# A helical minibinder against a DUF3703 protein

The starting design was an 83-residue minibinder that laid two helices against a largely helical, nonpolar face of its target, a DUF3703 domain-containing protein from Comamonadaceae.

Target sequence: MSMRRSPILQEDREIYAHLIQQFRGSTDQNSEQRWQWLTAAHIAGQERMGLHLHIHLMMLRFAAAERDWPEAAGQALRLLLVPMGNGTGRLPLGNIGRATVSAFKPMSVSPELRRLIDDARDAVRVARLR

Starting design: MDKDKDKDKDKDKEELLEELIEILEQFKKAAEELKKFLLEVGKKSKTATKEDIKDFKKELDKKLDKIIELYEEFFKVLYIYNQ

Structure prediction before any mutation:
């Protein structure tokens, strides 16, 4: 079976899906650890408008589940910004997507977040090899 | 070059662009209402009963459904616009 899309585009979607599955399976982790899965997913998915929307919906729902209403409100603002950021191509690379940081600030990806993304990439590549 | 054809094509895209802008305006309003709702829930949550929390969750789902509907419509129109 041949893939019609660029392998890089399909890989980004698979990396994102892996990180979301890790988040969903992390119910025994503390809030900070669970947020790391979501922020890694934001970094991995923000260049794709559909994934970018999805991660902010996930963050909003998680913040509401934690009753962190200021964070949830900040995520509502980020939902508004998704079409403009992706539509104009002006995305702040490395941004973690939390309400505690500016939506417009490019950020260095922390070593811990990079490890989570790299581990997801490795898992995706191993699965492709069978 | 047929300028009447180009003008008709430009007019069709202009109508689609106006539709995209209208959807974005509705998206902005819905997102602002969602933000205001969440901040108000935060103020009330310290004294909220179990019934209040059930009502908050129901209203949150309704507002998120509206956001999702608008985004889906935006993507459909954007796809057509880019053809």
């Amino acid at each position: 079976m041949s893939m019609r899309r660029s392998p890089i585009l399909q890989e980004d979607r698979e990396i994102y899906a892996h990180l979301i599955q890790q988040f969903r399976g992390s119910t025994d982790q503390n809030s900070e650890q669970r947020w790391q899965w979501l922020t890694a997913a934001h970094i991995a998915g923000q260049e794709r408008m559909g994934l970018h929307l999805h991660i902010h919906l996930m963050m909003l729902r998680f913040a509401a589940a934690e009753r962190d209403w200021p964070e949830a409100a900040g995520q509502a603002l980020r939902l508004l910004l998704v079409p403009m950021g992706n539509g104009t191509g002006r995305l702040p690379l490395g941004n973690i997507g939390r309400a505690t940081v500016s939506a417009f600030k490019p950020m260095s990806v922390s070593p811990e977040l990079r490890r989570l993304i790299d581990d997801a990439r490795d898992a995706v590549r191993v699965a492709r090899l069978r | 070059m047929d300028k009447d054809k180009d003008k008709d094509k430009d007019k069709d895209k202009e109508e689609l662009l106006e539709e995209l802008i209208e959807i974005l305006e509705q998206f902005k309003k819905a997102a602002e209402e969602l933000k205001k709702f969440l901040l108000e829930v935060g103020k009330k949550s310290k004294t909220a009963t179990k019934e209040d929390i059930k009502d908050f969750k129901k209203e949150l789902d309704k507002k998120l459904d509206k956001i999702i509907e608008l985004y889906e419509e935006f993507f459909k129109v954007l796809y057509i616009y880019n053809q």

The binder's first helix ran from the target's Pro83 and Leu80, across Ala76 and Ala73, to Trp69. Its second helix returned from the target's Arg67, past Leu60, Leu57 and Leu53, to Met49, with binder Asp61 forming a salt bridge to target Arg61.

Nothing was measured at the bench: all structures and outcomes here came from computational prediction. Each step altered the current lead, the best design up to that point, and was judged against it.

## The second helix and its neighbours

The first step changed binder Ile53 to Lys and Phe74 to Ile, and the modelled interface deteriorated. Ile53 had rested against target Arg67 and Phe74 against target Met49, but the variant could not be placed reliably. Lysine may have been repelled by the arginine, or isoleucine may have covered the methionine less well than a ring.

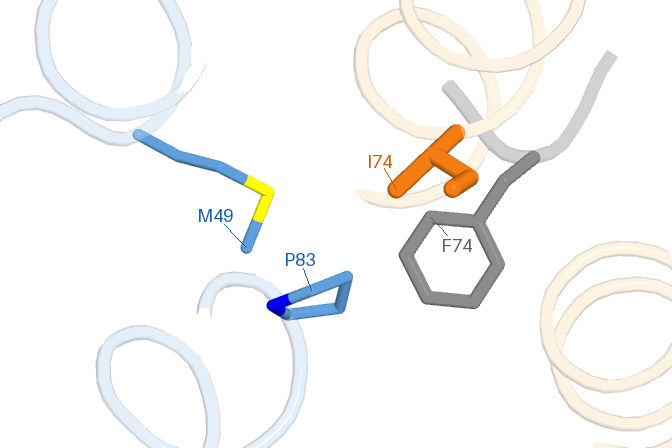
Binder Phe74 to Ile near target Met49 and Pro83, with the old side chain in gray, the new one in orange and target residues in blue. Dashes in these pictures mark polar contacts in a single prediction; the text follows the consensus of the predictions, so the two can differ.

With binder Asp61 to Asn and Ile67 to Leu, the modelled interface also deteriorated, leaving the binder's position uncertain. Asparagine lacked the charge that had paired with target Arg61, a plausible cost. Ile67 had only grazed target Leu79, though its share in the result could not be separated.

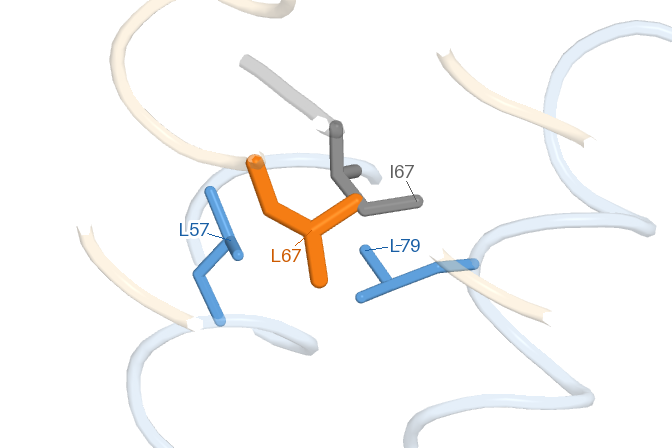
Binder Ile67 to Leu, with target Leu57 and Leu79.

Changing binder Leu34 to Val and Leu64 to Tyr made the modelled interface deteriorate too. Both leucines had met target Leu60, with Leu34 also reaching Ala76 and Leu64 reaching Arg61. No dependable arrangement emerged, perhaps because valine fell short or tyrosine crowded the site.

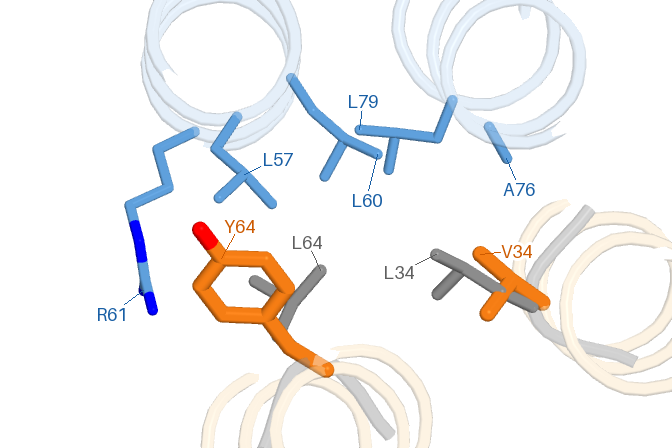
Binder Leu64 to Tyr and Leu34 to Val, laid onto the earlier pose, with target Leu57, Leu60, Arg61, Ala76 and Leu79.

Binder Tyr71 to Phe and Phe74 to Tyr came next, and the modelled interface improved greatly. The rings kept their partners, target Leu53 and Met49 respectively, so the contacts alone did not explain the gain. In effect a hydroxyl had moved, possibly from a greasy environment to one nearer water. Both substitutions were carried forward in the new lead, and neither could be credited alone.

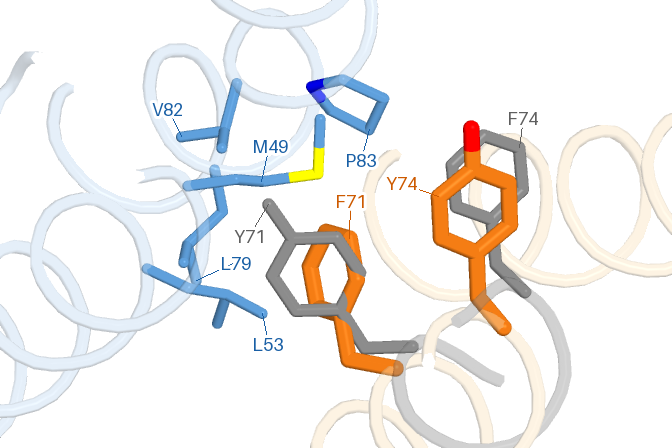
Binder Tyr71 to Phe and Phe74 to Tyr, with target Met49, Leu53, Leu79, Val82 and Pro83.

## The first helix near target Leu80

A single substitution, binder Ala31 to Phe, caused the modelled interface to deteriorate sharply. The alanine's methyl group had sat against target Leu80, whereas the variant found no convincing placement. The helices probably approached too closely here to admit a ring.

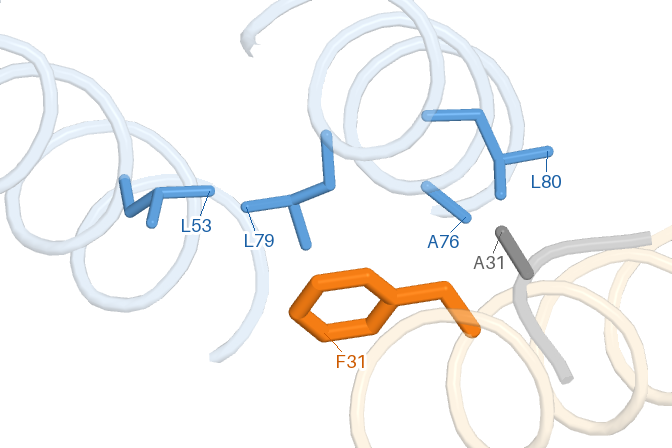
Binder Ala31 to Phe, with target Leu53, Ala76, Leu79 and Leu80.

When binder Phe27 went to Ala and Gly42 to Ala, the modelled interface deteriorated severely, and the docking became uncertain. In the current lead, Phe27 covered target Leu79 and Pro83, while Gly42 just brushed Trp69. Losing a broad nonpolar ring seemed the likelier cause, although the added methyl at 42 could have contributed.

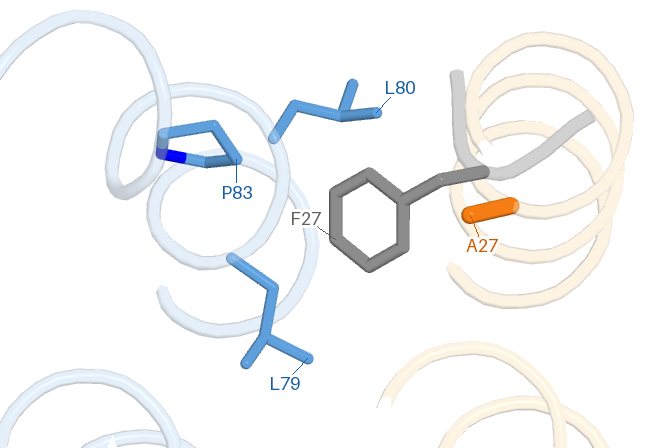
Binder Phe27 to Ala, with target Leu79, Leu80 and Pro83.

## The middle of the interface and its flanks

The modelled interface deteriorated heavily with binder Asp61 to His and Leu64 to Lys. Asp61 made no persistent target contact in the current lead, but Leu64 still lay on target Leu60 and Arg61. Lysine would have brought positive charge beside both a leucine and an arginine, which may explain why no reliable complex was predicted.

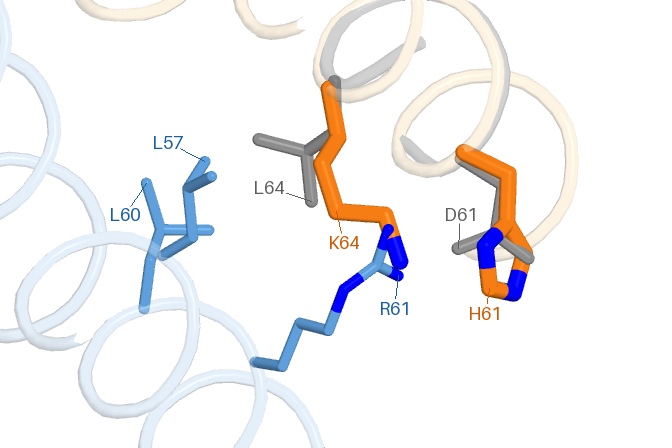
Binder Leu64 to Lys and Asp61 to His, laid onto the earlier pose, with target Leu57, Leu60 and Arg61.

Shortening binder Leu60 to Val made the modelled interface deteriorate. The leucine had packed against the target's own Leu60; valine only skimmed that residue and target Trp69. The side chain stayed nonpolar, so lost reach was the natural reading, with valine's lower helix propensity another possibility.

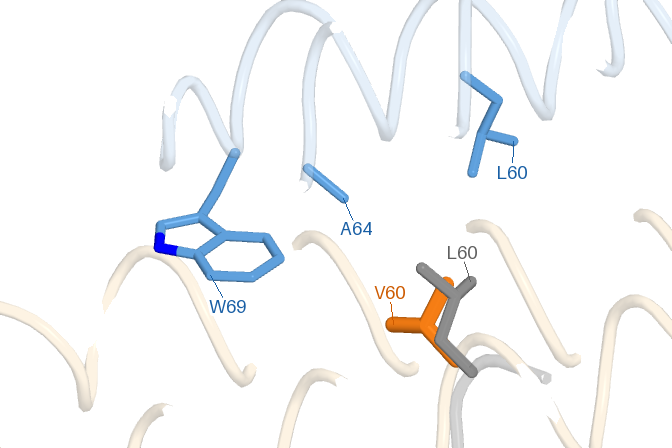
Binder Leu60 to Val, with target Leu60, Ala64 and Trp69.

Binder Leu24 to Ile and Ala31 to Ser together made the modelled interface deteriorate markedly. The new residues still met target Pro83 and Leu80 respectively, so no lost partner accounted for it. Serine may have put a hydroxyl where it had nothing to hydrogen-bond with, or isoleucine's branching may have fitted less well.

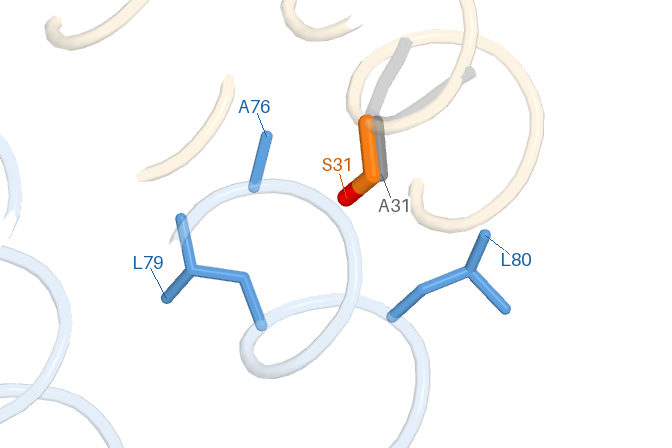
Binder Ala31 to Ser, with target Ala76, Leu79 and Leu80.

The next step combined binder Leu38 to Phe with Leu64 to Lys, and the modelled interface deteriorated greatly, with no trustworthy placement. Leu38 had nestled among target Leu60, Trp69, Ala72 and Ala73, a hollow that might not accept a rigid ring. Lysine again displaced the leucine beside target Leu60 and Arg61, making it a recurring suspect, though it was never tried alone.

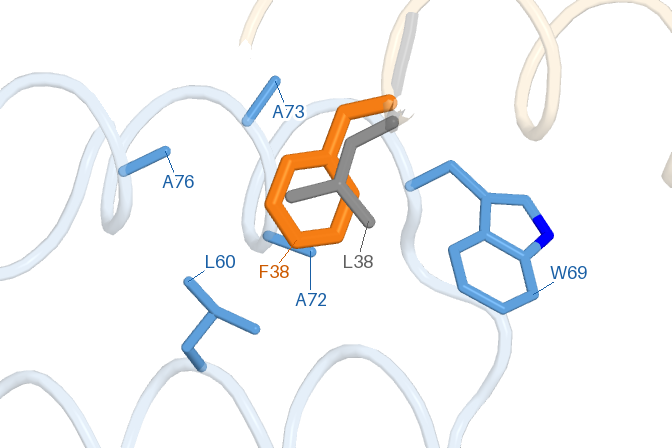
Binder Leu38 to Phe, laid onto the earlier pose, with target Leu60, Trp69, Ala72, Ala73 and Ala76.

After binder Leu34 to Met and Ile53 to Phe, the modelled interface deteriorated substantially. Methionine kept target Ala76 but lost Leu60, while phenylalanine kept target Arg67 and added Trp69. The extra contact at the edge apparently did not make up for looser central packing, or the ring was itself a poor fit.

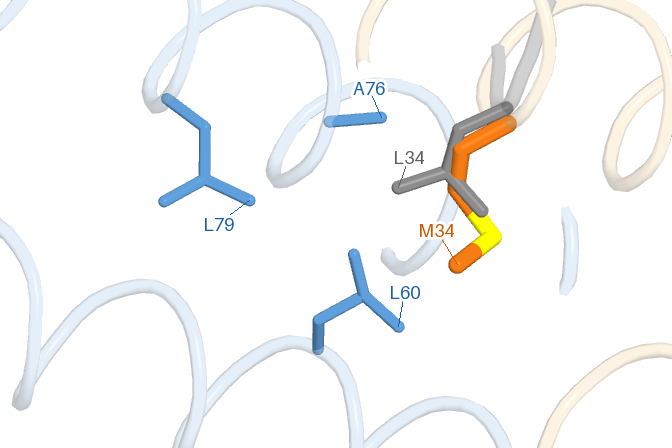
Binder Leu34 to Met, with target Leu60, Ala76 and Leu79.

Substituting binder Leu39 to Trp and Leu60 to Trp made the modelled interface deteriorate steeply. The leucines had touched target Ala73 and Leu60 respectively, and the variant had no well-defined position. Either bulky indole could have held the helices apart. Taken with the valine result, this suggested a limited size range at binder position 60.

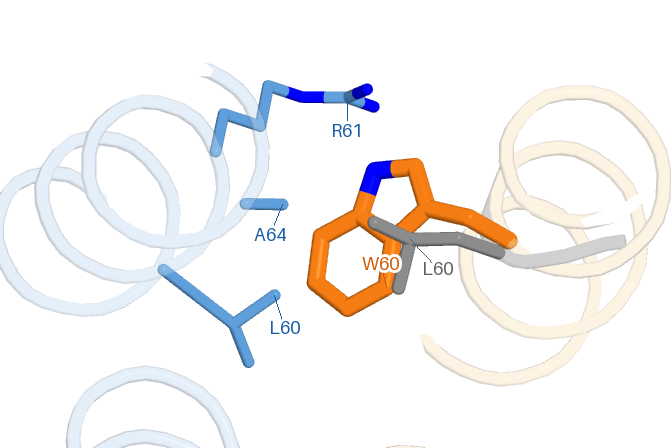
Binder Leu60 to Trp, laid onto the earlier pose, with target Leu60, Arg61 and Ala64.

## Along the target helix from Trp69 to Pro83

With binder Lys35 to Leu, the modelled interface improved. Lysine had touched target Ala73; leucine kept that contact and extended it to Ala76 and Leu77. These residues formed a nonpolar patch on successive helical turns, which a compact hydrocarbon side chain presumably covered better than a flexible, charged one. The substitution was carried forward into the current lead.

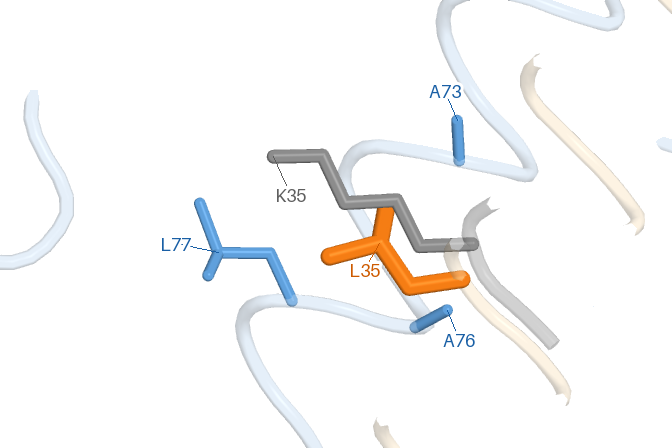
Binder Lys35 to Leu, with target Ala73, Ala76 and Leu77.

Pairing binder Gly42 to Ile with Tyr74 to Ile made the modelled interface deteriorate drastically, and the binder could not be located with confidence. Glycine had lain just within reach of target Trp69, perhaps with little room for a side chain. Isoleucine at 74 once more removed the ring from target Met49. Either change could have been responsible.

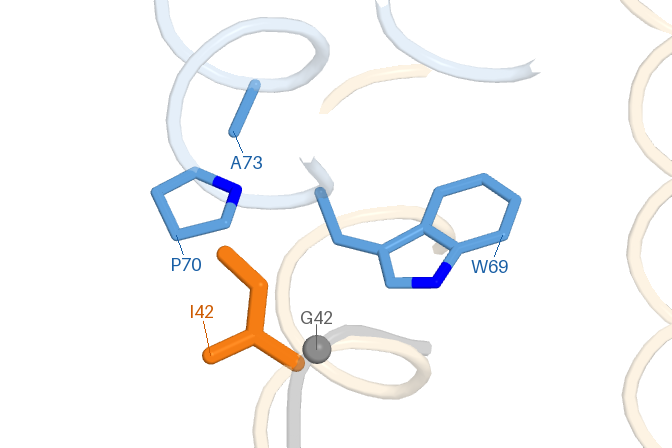
Binder Gly42 to Ile, with target Trp69, Pro70 and Ala73.

For binder Lys28 to Trp, the modelled interface deteriorated strongly. Tryptophan lay on target Leu80 as lysine had, but binder Glu32 lost its contact with that leucine, and binder Phe71 gained one with target Gly50. Such a distant change hinted that the large ring had shifted the binder's seating, although the contacts did not explain the size of the loss.

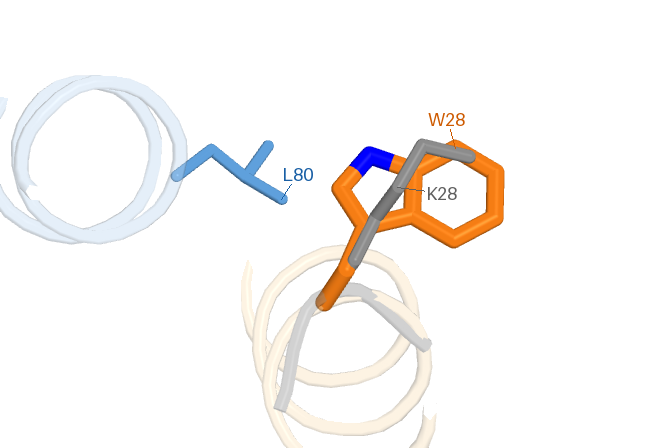
Binder Lys28 to Trp, with target Leu80.

Binder Phe27 to Gly and Phe71 to Thr led the modelled interface to deteriorate profoundly. Both rings had by then been packing against target Leu53 and Leu79, with Phe27 also on Pro83 and Phe71 on Leu57. Removing them probably emptied a shared hydrophobic cluster, and glycine may have loosened the helix. No credible placement remained.

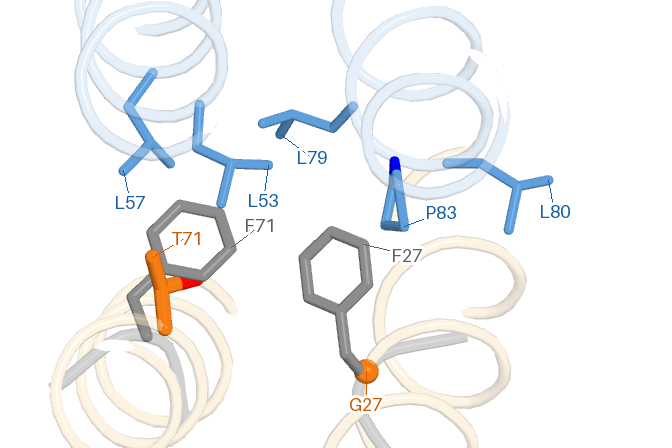
Binder Phe71 to Thr and Phe27 to Gly, laid onto the earlier pose, with target Leu53, Leu57, Leu79, Leu80 and Pro83.

With binder Leu35 to Val, the modelled interface was essentially unchanged. Valine gave up target Ala73 but retained Ala76 and Leu77, the partners that lysine had lacked. Covering those residues thus appeared to matter more than exact side-chain length. The current lead kept its leucine.

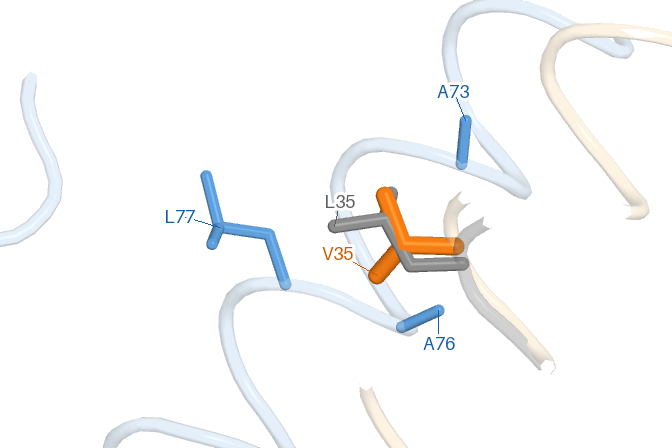
Binder Leu35 to Val, with target Ala73, Ala76 and Leu77.

## The whole interface

The best design overall carried Lys35 to Leu, Tyr71 to Phe and Phe74 to Tyr. Its modelled interface was confidently predicted and greatly improved over the start.

Final design: MDKDKDKDKDKDKEELLEELIEILEQFKKAAEELLKFLLEVGKKSKTATKEDIKDFKKELDKKLDKIIELFEEYFKVLYIYNQ

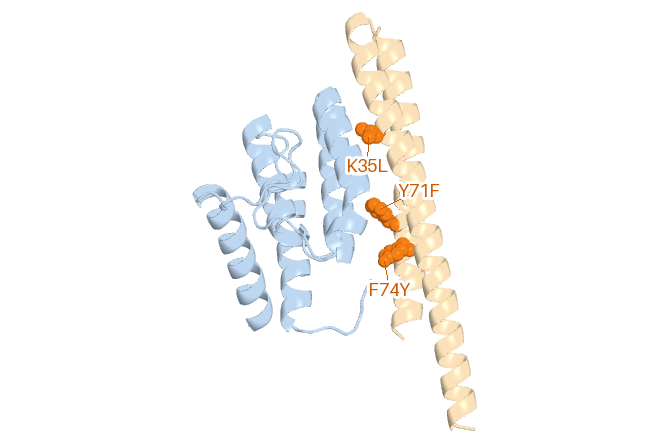
The final complex, with the target in pale blue, the binder in pale orange and side chains that differ from the start as orange spheres.

The predictions favored closely fitted nonpolar side chains along both binder helices. At one end, they favored binder Phe27 and Phe71 around target Leu53 and Leu79, with Tyr74 and the unvaried Phe75 on target Met49. In the middle, they favored binder leucines at 34, 38, 60 and 64 around target Leu60. Binder position 35 suited leucine or valine against target Ala76 and Leu77, and position 31 suited a small alanine against target Leu80. Binder Asp61 paired with target Arg61 in the final model, though that bridge came and went between leads.

The clearest things to avoid, each tested alone, were a bulky ring at binder position 28 or 31, shortening to valine at 60, and lysine at 35. Paired substitutions argued more tentatively against removing the rings at 27, 71 or 74, enlarging Gly42, or placing lysine near the target's arginines. Throughout, the predictions favored hydrophobic groups sized to the available space over added bulk.